Client: The target is prephenate dehydrogenase from Alteromonadaceae, possibly just one domain: MNQVIDSLKQNLQLLYRKALDADARLDQLSAQGKGKFQQIFPAHAGFGTDNTRFSPYVAEVAEQVLQIEQAIDTPEPELIADTVKKMELLFSTLANFSASLKS

The starting nanobody is: QVQLQESGGGLVQAGGSLRLSCAASGRTDLVFAMGWFRQAPGKEREFVATIDLFNGKTYYTDSVKGRFTISRDNAKNTVYLQMNSLKPDDTAVYYCAAGFIDRDNPDKASKYRYWGQGTQVTVSS

Computed backbone of the complex, before any changes:
């Protein structure tokens, strides 16, 4: 369990840095009038957050990692699985966004 | 667990300065931001300032802009609040807070999981 929690924390820190960079670039594009931004994820993706920027979604995942760490016994497996799913969605979407800027 | 220890409060005359410190200890790897809230007697707790520990971006409530400066020493897991041009209205208990914020909600107390015990700042006229 401790190795899983440490891995989640390391990935969360990396995810946050990537989200901050992506949000800054989205701000630049918005300030230049270069696009209309929709929500990053649709409602069925499972996020409770609804936003045109990445960092609010990362904050939601951070809340879940804290819940996993604070569990007295074993955290519910569904919470761990949902957290991993959300992290994977964020990483892949951030990577696609970054790639779209370089082409 | 994260423990927050404030210091630097006290009594000062209007127009004076104080520097508050807050040191975080424990498992700080989920602390992405640190900041300050304050509460005067009979009032709701109010946001003062916060700093993102990854990119250094600062956020201030309007009433302290230009007078207060928040800064960090990440090597010591410590943030500072330099308070200049203090007014009697700044009198309050100042609470250090730590947590995970986002750009849209840096001032929301619910985003801060860890809180200090508070330090009294009293500004006399």

How does it sit?

Consultant: Every structure and binding outcome here comes from computation rather than experiment. Numbering is sequential along each chain.

The binder covers a mostly helical surface. In CDR1, R27 forms salt bridges with target D6 and E69, D29 pairs with target K9, and L30 and F32 lie against target K9, L12, Q13, Y16 and L66. In CDR2, D52 hydrogen-bonds to target Y16, while F54 and N55 cover target Q13, Y16, R17 and L20. In CDR3, F100 rests on target A62 and L66, R103 pairs with target D27, D104 hydrogen-bonds to target N51, and R113 pairs with target E63.

Client: Does the first step, A33G with R113H, gain or lose affinity?

Consultant: It gains a lot of predicted affinity and becomes the parent sequence, the base for further swaps. H113 replaces the salt bridge to target E63 with a hydrogen bond and packing, keeping target L66. Position 33 has no steady contact either way, though glycine could alter the loop's shape. Neither swap can take sole credit.

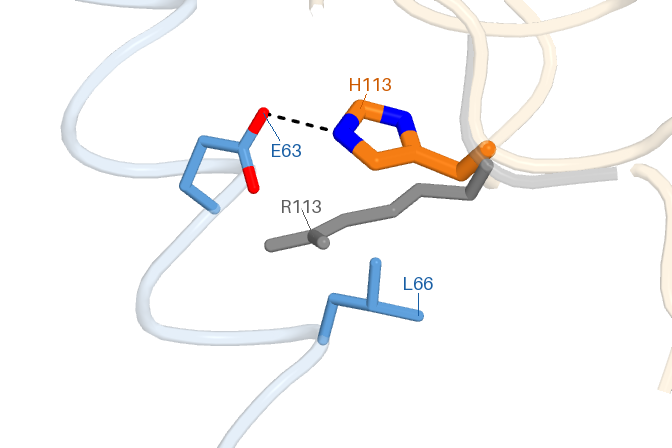
R113H beside target E63 and L66, with the old side chain gray, the new one orange and target residues blue. In every panel, a dashed line is a polar contact in that particular model; the text counts only contacts that most of the models share.

Client: Would F54Y, N55D and D104A bind weaker or stronger than the parent sequence?

Consultant: Much weaker, by prediction. Y54 gains a hydrogen bond to target D21 but leaves target Q13 and Y16. Positions 55 and 104 lose their contacts, and binder R103 loses its salt bridges.

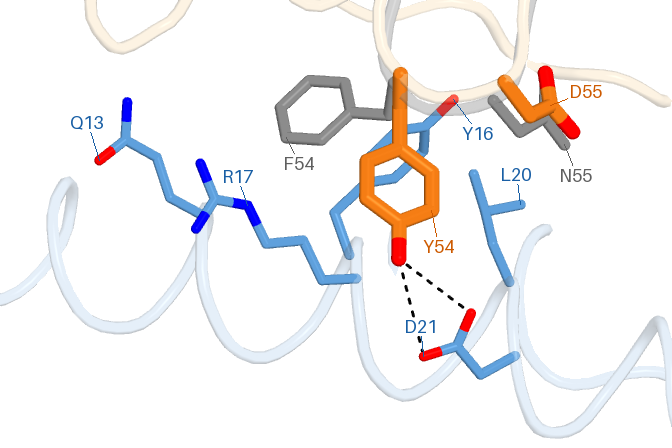
F54Y and N55D with target Q13, Y16, R17, L20 and D21.

Client: Tighter or looser after F54Y, N55D and F100P?

Consultant: Tighter in the model, so all three carry forward. Here Y54 keeps target Y16 and D55 keeps target L20. P100 sits on target A62 and L66, while binder L30 adds target L12, A62 and V65. The compact proline may let CDR1 settle closer.

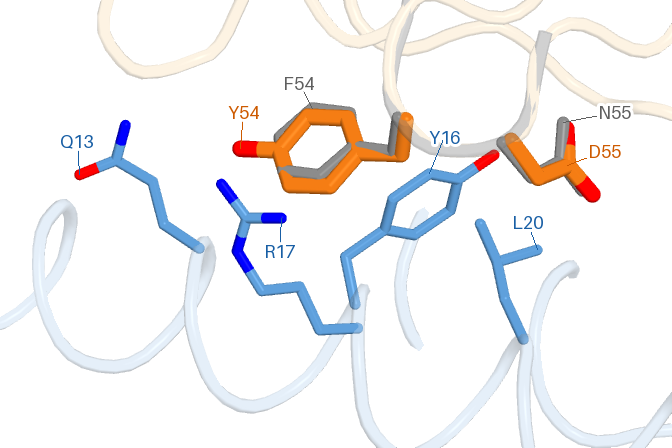
F54Y and N55D with target Q13, Y16, R17 and L20.

Client: Predict how L30E, D52F and Y54V affect complex formation.

Consultant: It is predicted to be strongly disfavored, with no reliable placement of the binder. Plausible causes are a charge entering L30's largely hydrophobic site, and removal of both D52's hydrogen bond and Y54's ring from target Y16.

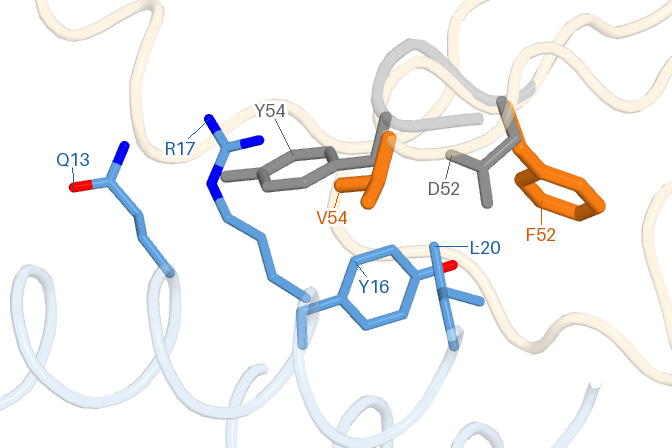
Y54V and D52F overlaid on the earlier pose, near target Y16, R17 and L20.

Client: Does R27T with K111V gain or lose affinity?

Consultant: It loses heavily in the prediction. V111 gains packing against target A59 and E63, but short, neutral T27 cannot replace the salt bridges to target D6 and E69, which probably matter more.

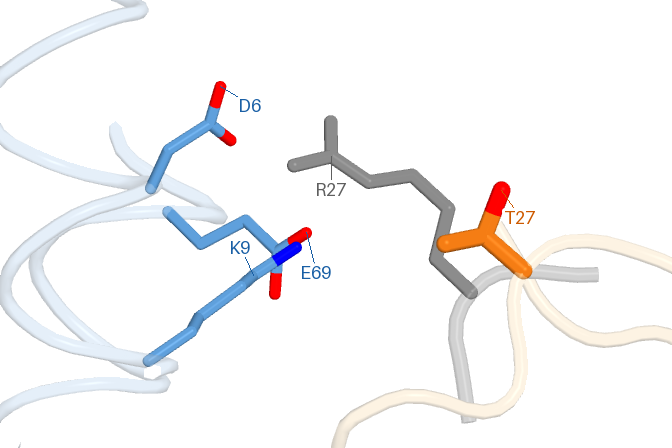
R27T with target D6, K9 and E69.

Client: Would R27A, F32V and D52Q bind weaker or stronger?

Consultant: Far weaker is the expectation, and the binder's position becomes uncertain. The swaps remove R27's charge, take F32's ring off target L12, Y16 and A62, and lengthen the hydrogen-bond partner of target Y16. Any could contribute.

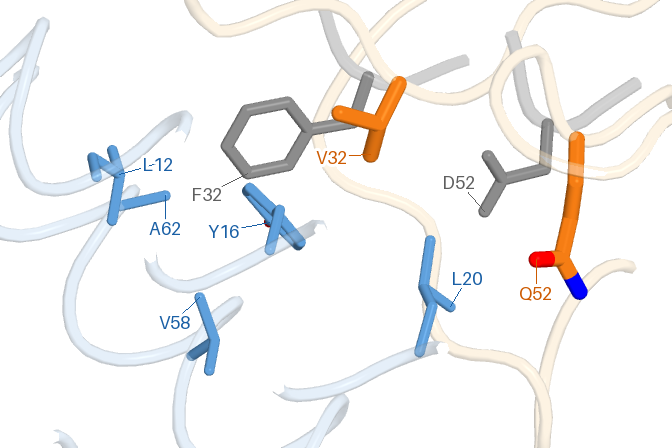
F32V and D52Q with target L12, Y16, L20 and A62.

Client: Tighter or looser after F32L and R103F?

Consultant: Much looser, as modelled. In the parent sequence, F32 contacts target L12, Y16 and A62, and R103 contacts target L20. No dependable pose shows what their replacements do.

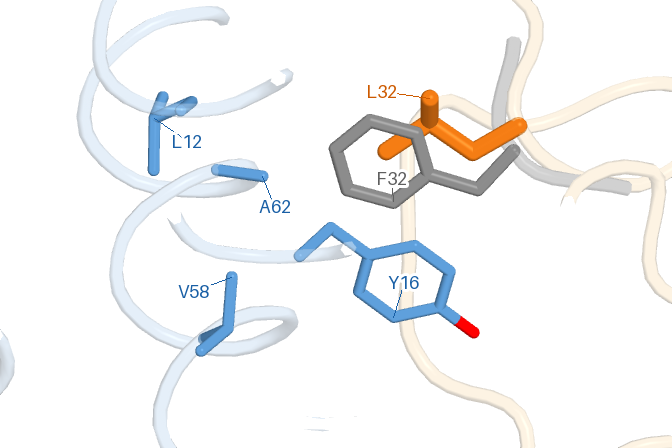
F32L overlaid on the earlier pose, near target L12, Y16, V58 and A62.

Client: What do Y54S and I101T do to complex formation?

Consultant: They are predicted to disfavor it strongly. Position 101 grazes target Y16 and A59 either way. Small S54 keeps target Y16 but loses target R17 and L20, making it the likelier cause.

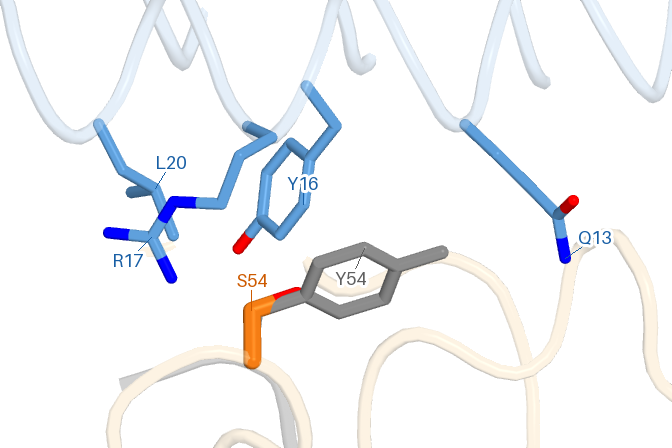
Y54S with target Q13, Y16, R17 and L20.

Client: Does I101L with N105K gain or lose affinity?

Consultant: It gains predicted affinity and becomes the parent sequence. L101 still only grazes target Y16 and A59, and position 105 still has no steady partner, so their contacts don't explain it. The effect may be indirect: binder F32 picks up target Q13, and binder P100 picks up target E63.

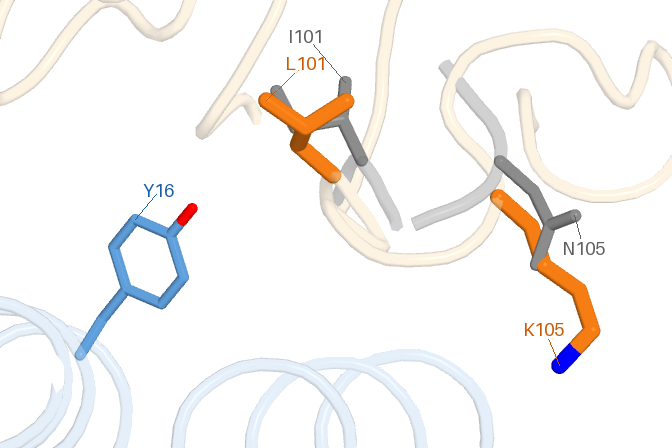
I101L and N105K with target Y16.

Client: Would Y54V with R103Y bind weaker or stronger?

Consultant: Much weaker, by prediction, with no trustworthy pose. Both original side chains rest on target L20, and valine is probably too short to span target Y16, R17 and L20 as tyrosine does.

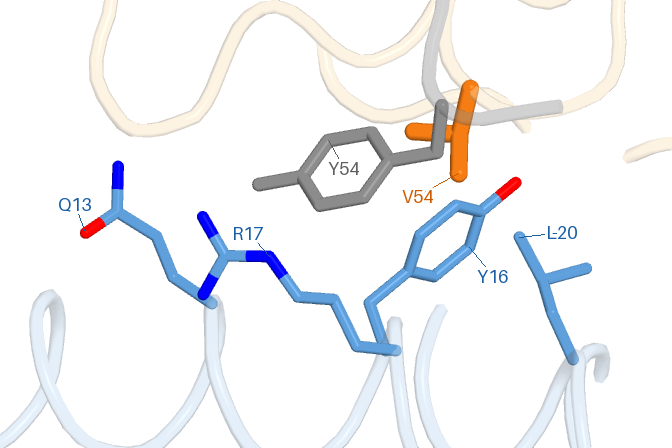
Y54V with target Q13, Y16, R17 and L20.

Client: Tighter or looser after Y54F and P100F?

Consultant: Far looser in the model. F54 keeps tyrosine's partners, but F100 loses target E63 and L66, and binder L30 loses target L12 and A62. That fits the idea that proline makes room for CDR1, though this step doesn't isolate it.

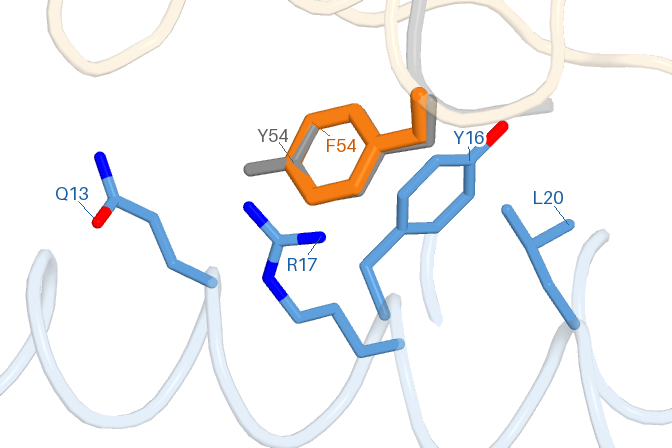
Y54F with target Q13, Y16, R17 and L20.

Client: Predict complex formation with D52L, D102K and R103M.

Consultant: It is expected to be strongly disfavored, and the pose is unresolved. Leucine cannot make D52's hydrogen bond to target Y16. Reversing D102's charge near target P56 and A59, or replacing R103 on target L20, may also hurt.

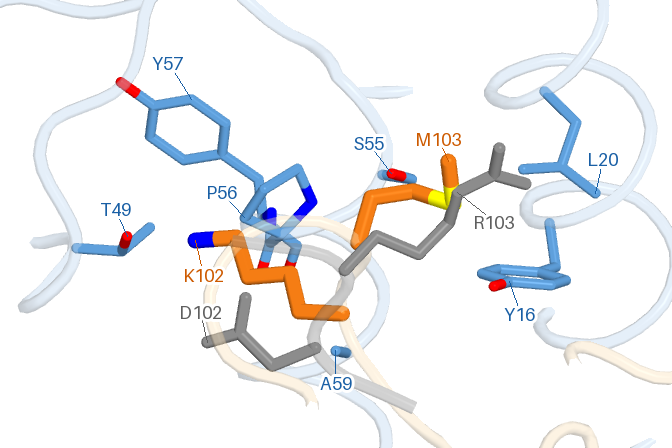
R103M and D102K overlaid on the earlier pose, near target L20, P56 and A59.

Client: Do R27I, D52N and D104Y gain or lose affinity?

Consultant: They lose predicted affinity. I27 gives up both salt bridges, and N52 keeps the hydrogen bond to target Y16 but not the packing. Y104's added packing against target R53 and P56 apparently doesn't compensate.

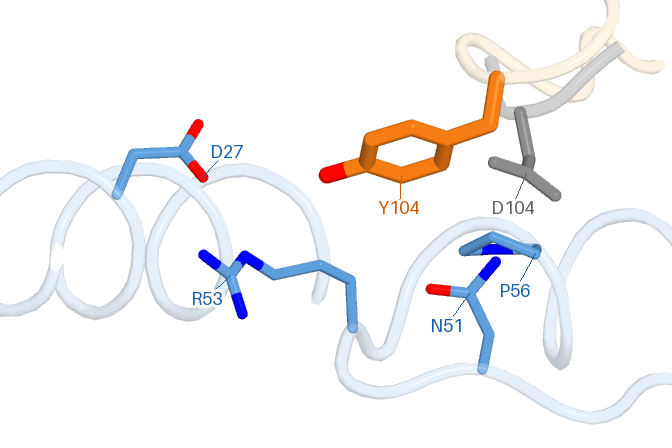
D104Y with target D27, N51, R53 and P56.

Client: Would L30M, F32W and H113F bind weaker or stronger?

Consultant: Probably neither; predicted binding is roughly equal, so the parent sequence stays. M30 drops target L12 and V65, W32 trades target Q13 for V58 and A62, and F113 adds target Q70. Gains and losses among these bulky side chains may cancel.

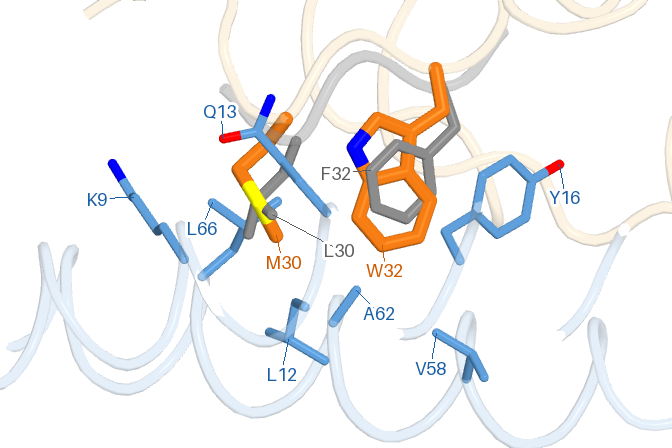
L30M and F32W with target K9, L12, Y16, V58, A62 and L66.

Client: Tighter or looser after D29I and D104Y?

Consultant: Looser, as computed. I29 keeps the backbone hydrogen bond to target Q13 but leaves target K9, whose positive charge probably suits aspartate better. Y104 again lies against target R53 and P56, and its own effect remains unclear.

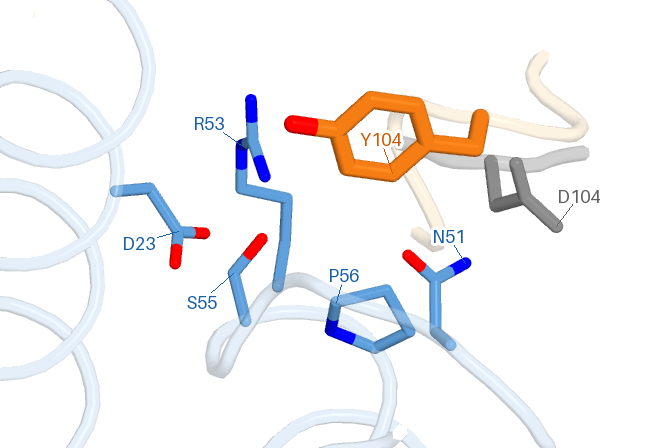
D104Y with target N51, R53, S55 and P56.

Client: How do F32L and D104E affect complex formation?

Consultant: The prediction strongly disfavors it. E104 gains a hydrogen bond to target N51, but L32 holds only target Y16, losing target L12 and Q13. Leucine seems to lack the breadth of an aromatic ring here.

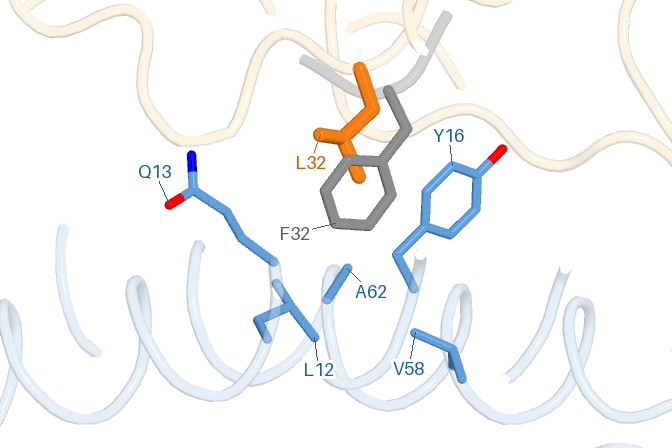
F32L with target L12, Q13, Y16, V58 and A62.

Client: Do Y54N, D102E and D104E gain or lose affinity?

Consultant: They lose a great deal of predicted affinity. The longer glutamates reach target P56 and N51, but N54 loses packing against target R17 and L20. Its backbone hydrogen bond to target R17 looks like a poor substitute.

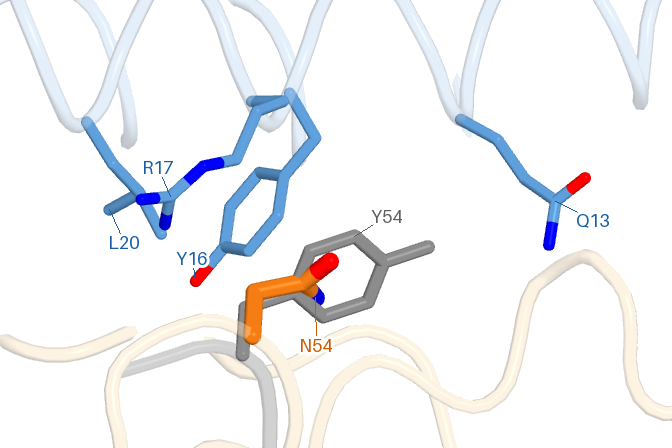
Y54N with target Q13, Y16, R17 and L20.

Client: Would D52F with D104I bind weaker or stronger?

Consultant: Much weaker in the model. Position 104 stays peripheral, while F52 loses the hydrogen bond and only brushes target Y16. That tyrosine seems to prefer a small polar partner at this spot.

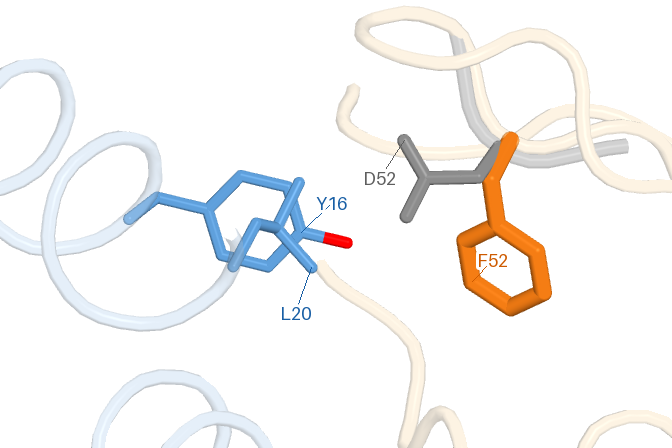
D52F with target Y16 and L20.

Client: Tighter or looser after L30V, Y54L and D102E?

Consultant: Far looser, by prediction. Shorter V30 loses target A62 and V65, and binder K111 loses its salt bridge to target E63. L54 keeps tyrosine's partners, though perhaps less snugly, and E102 stays marginal.

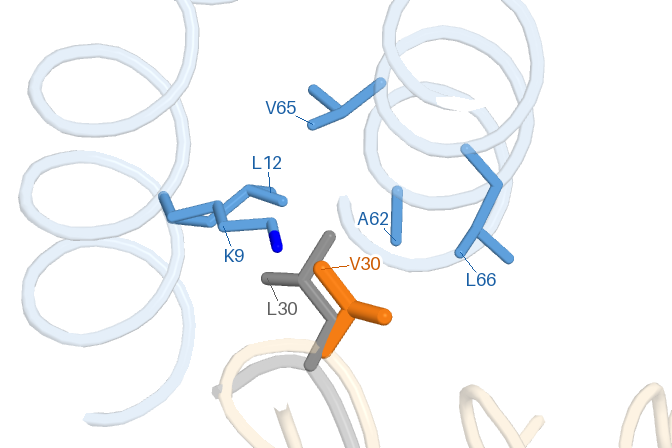
L30V with target K9, L12, A62, V65 and L66.

Client: Which design comes out best?

Consultant: The one carrying A33G, F54Y, N55D, F100P, I101L, N105K and R113H. Its modelled interface is confident, and it is predicted to bind far better than the start: QVQLQESGGGLVQAGGSLRLSCAASGRTDLVFGMGWFRQAPGKEREFVATIDLYDGKTYYTDSVKGRFTISRDNAKNTVYLQMNSLKPDDTAVYYCAAGPLDRDKPDKASKYHYWGQGTQVTVSS

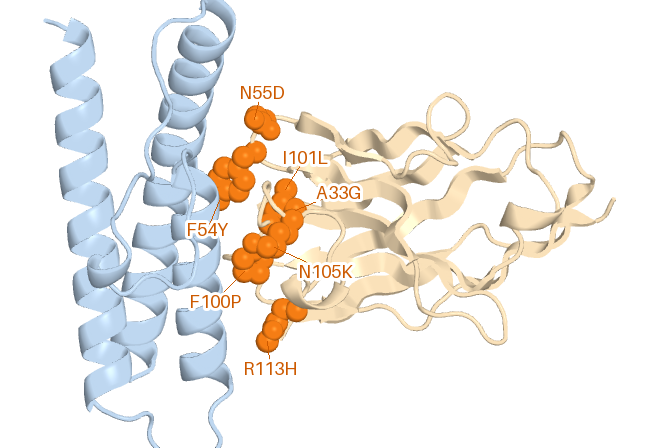
The final complex, target pale blue and binder pale orange, with side chains that differ from the start as orange spheres.

Client: What does this target want from a binder?

Consultant: Swaps come in groups, so single-position preferences are inferences. The predictions favor surrounding target Y16 with aromatic rings at binder 32 and 54 and a hydrogen-bonding aspartate at 52. They favor a leucine-sized hydrophobe at 30 and compact proline at 100 over target A62 and L66, with histidine at 113 alongside. Arginine at 27 suits target D6 and E69, and aspartate at 29 suits target K9.

They disfavor shrinking 32 or 54, making 52 hydrophobic, shortening or charging 30, and removing the charge at 27. Extra contacts from binder 102 or 104 do not offset such losses in these predictions.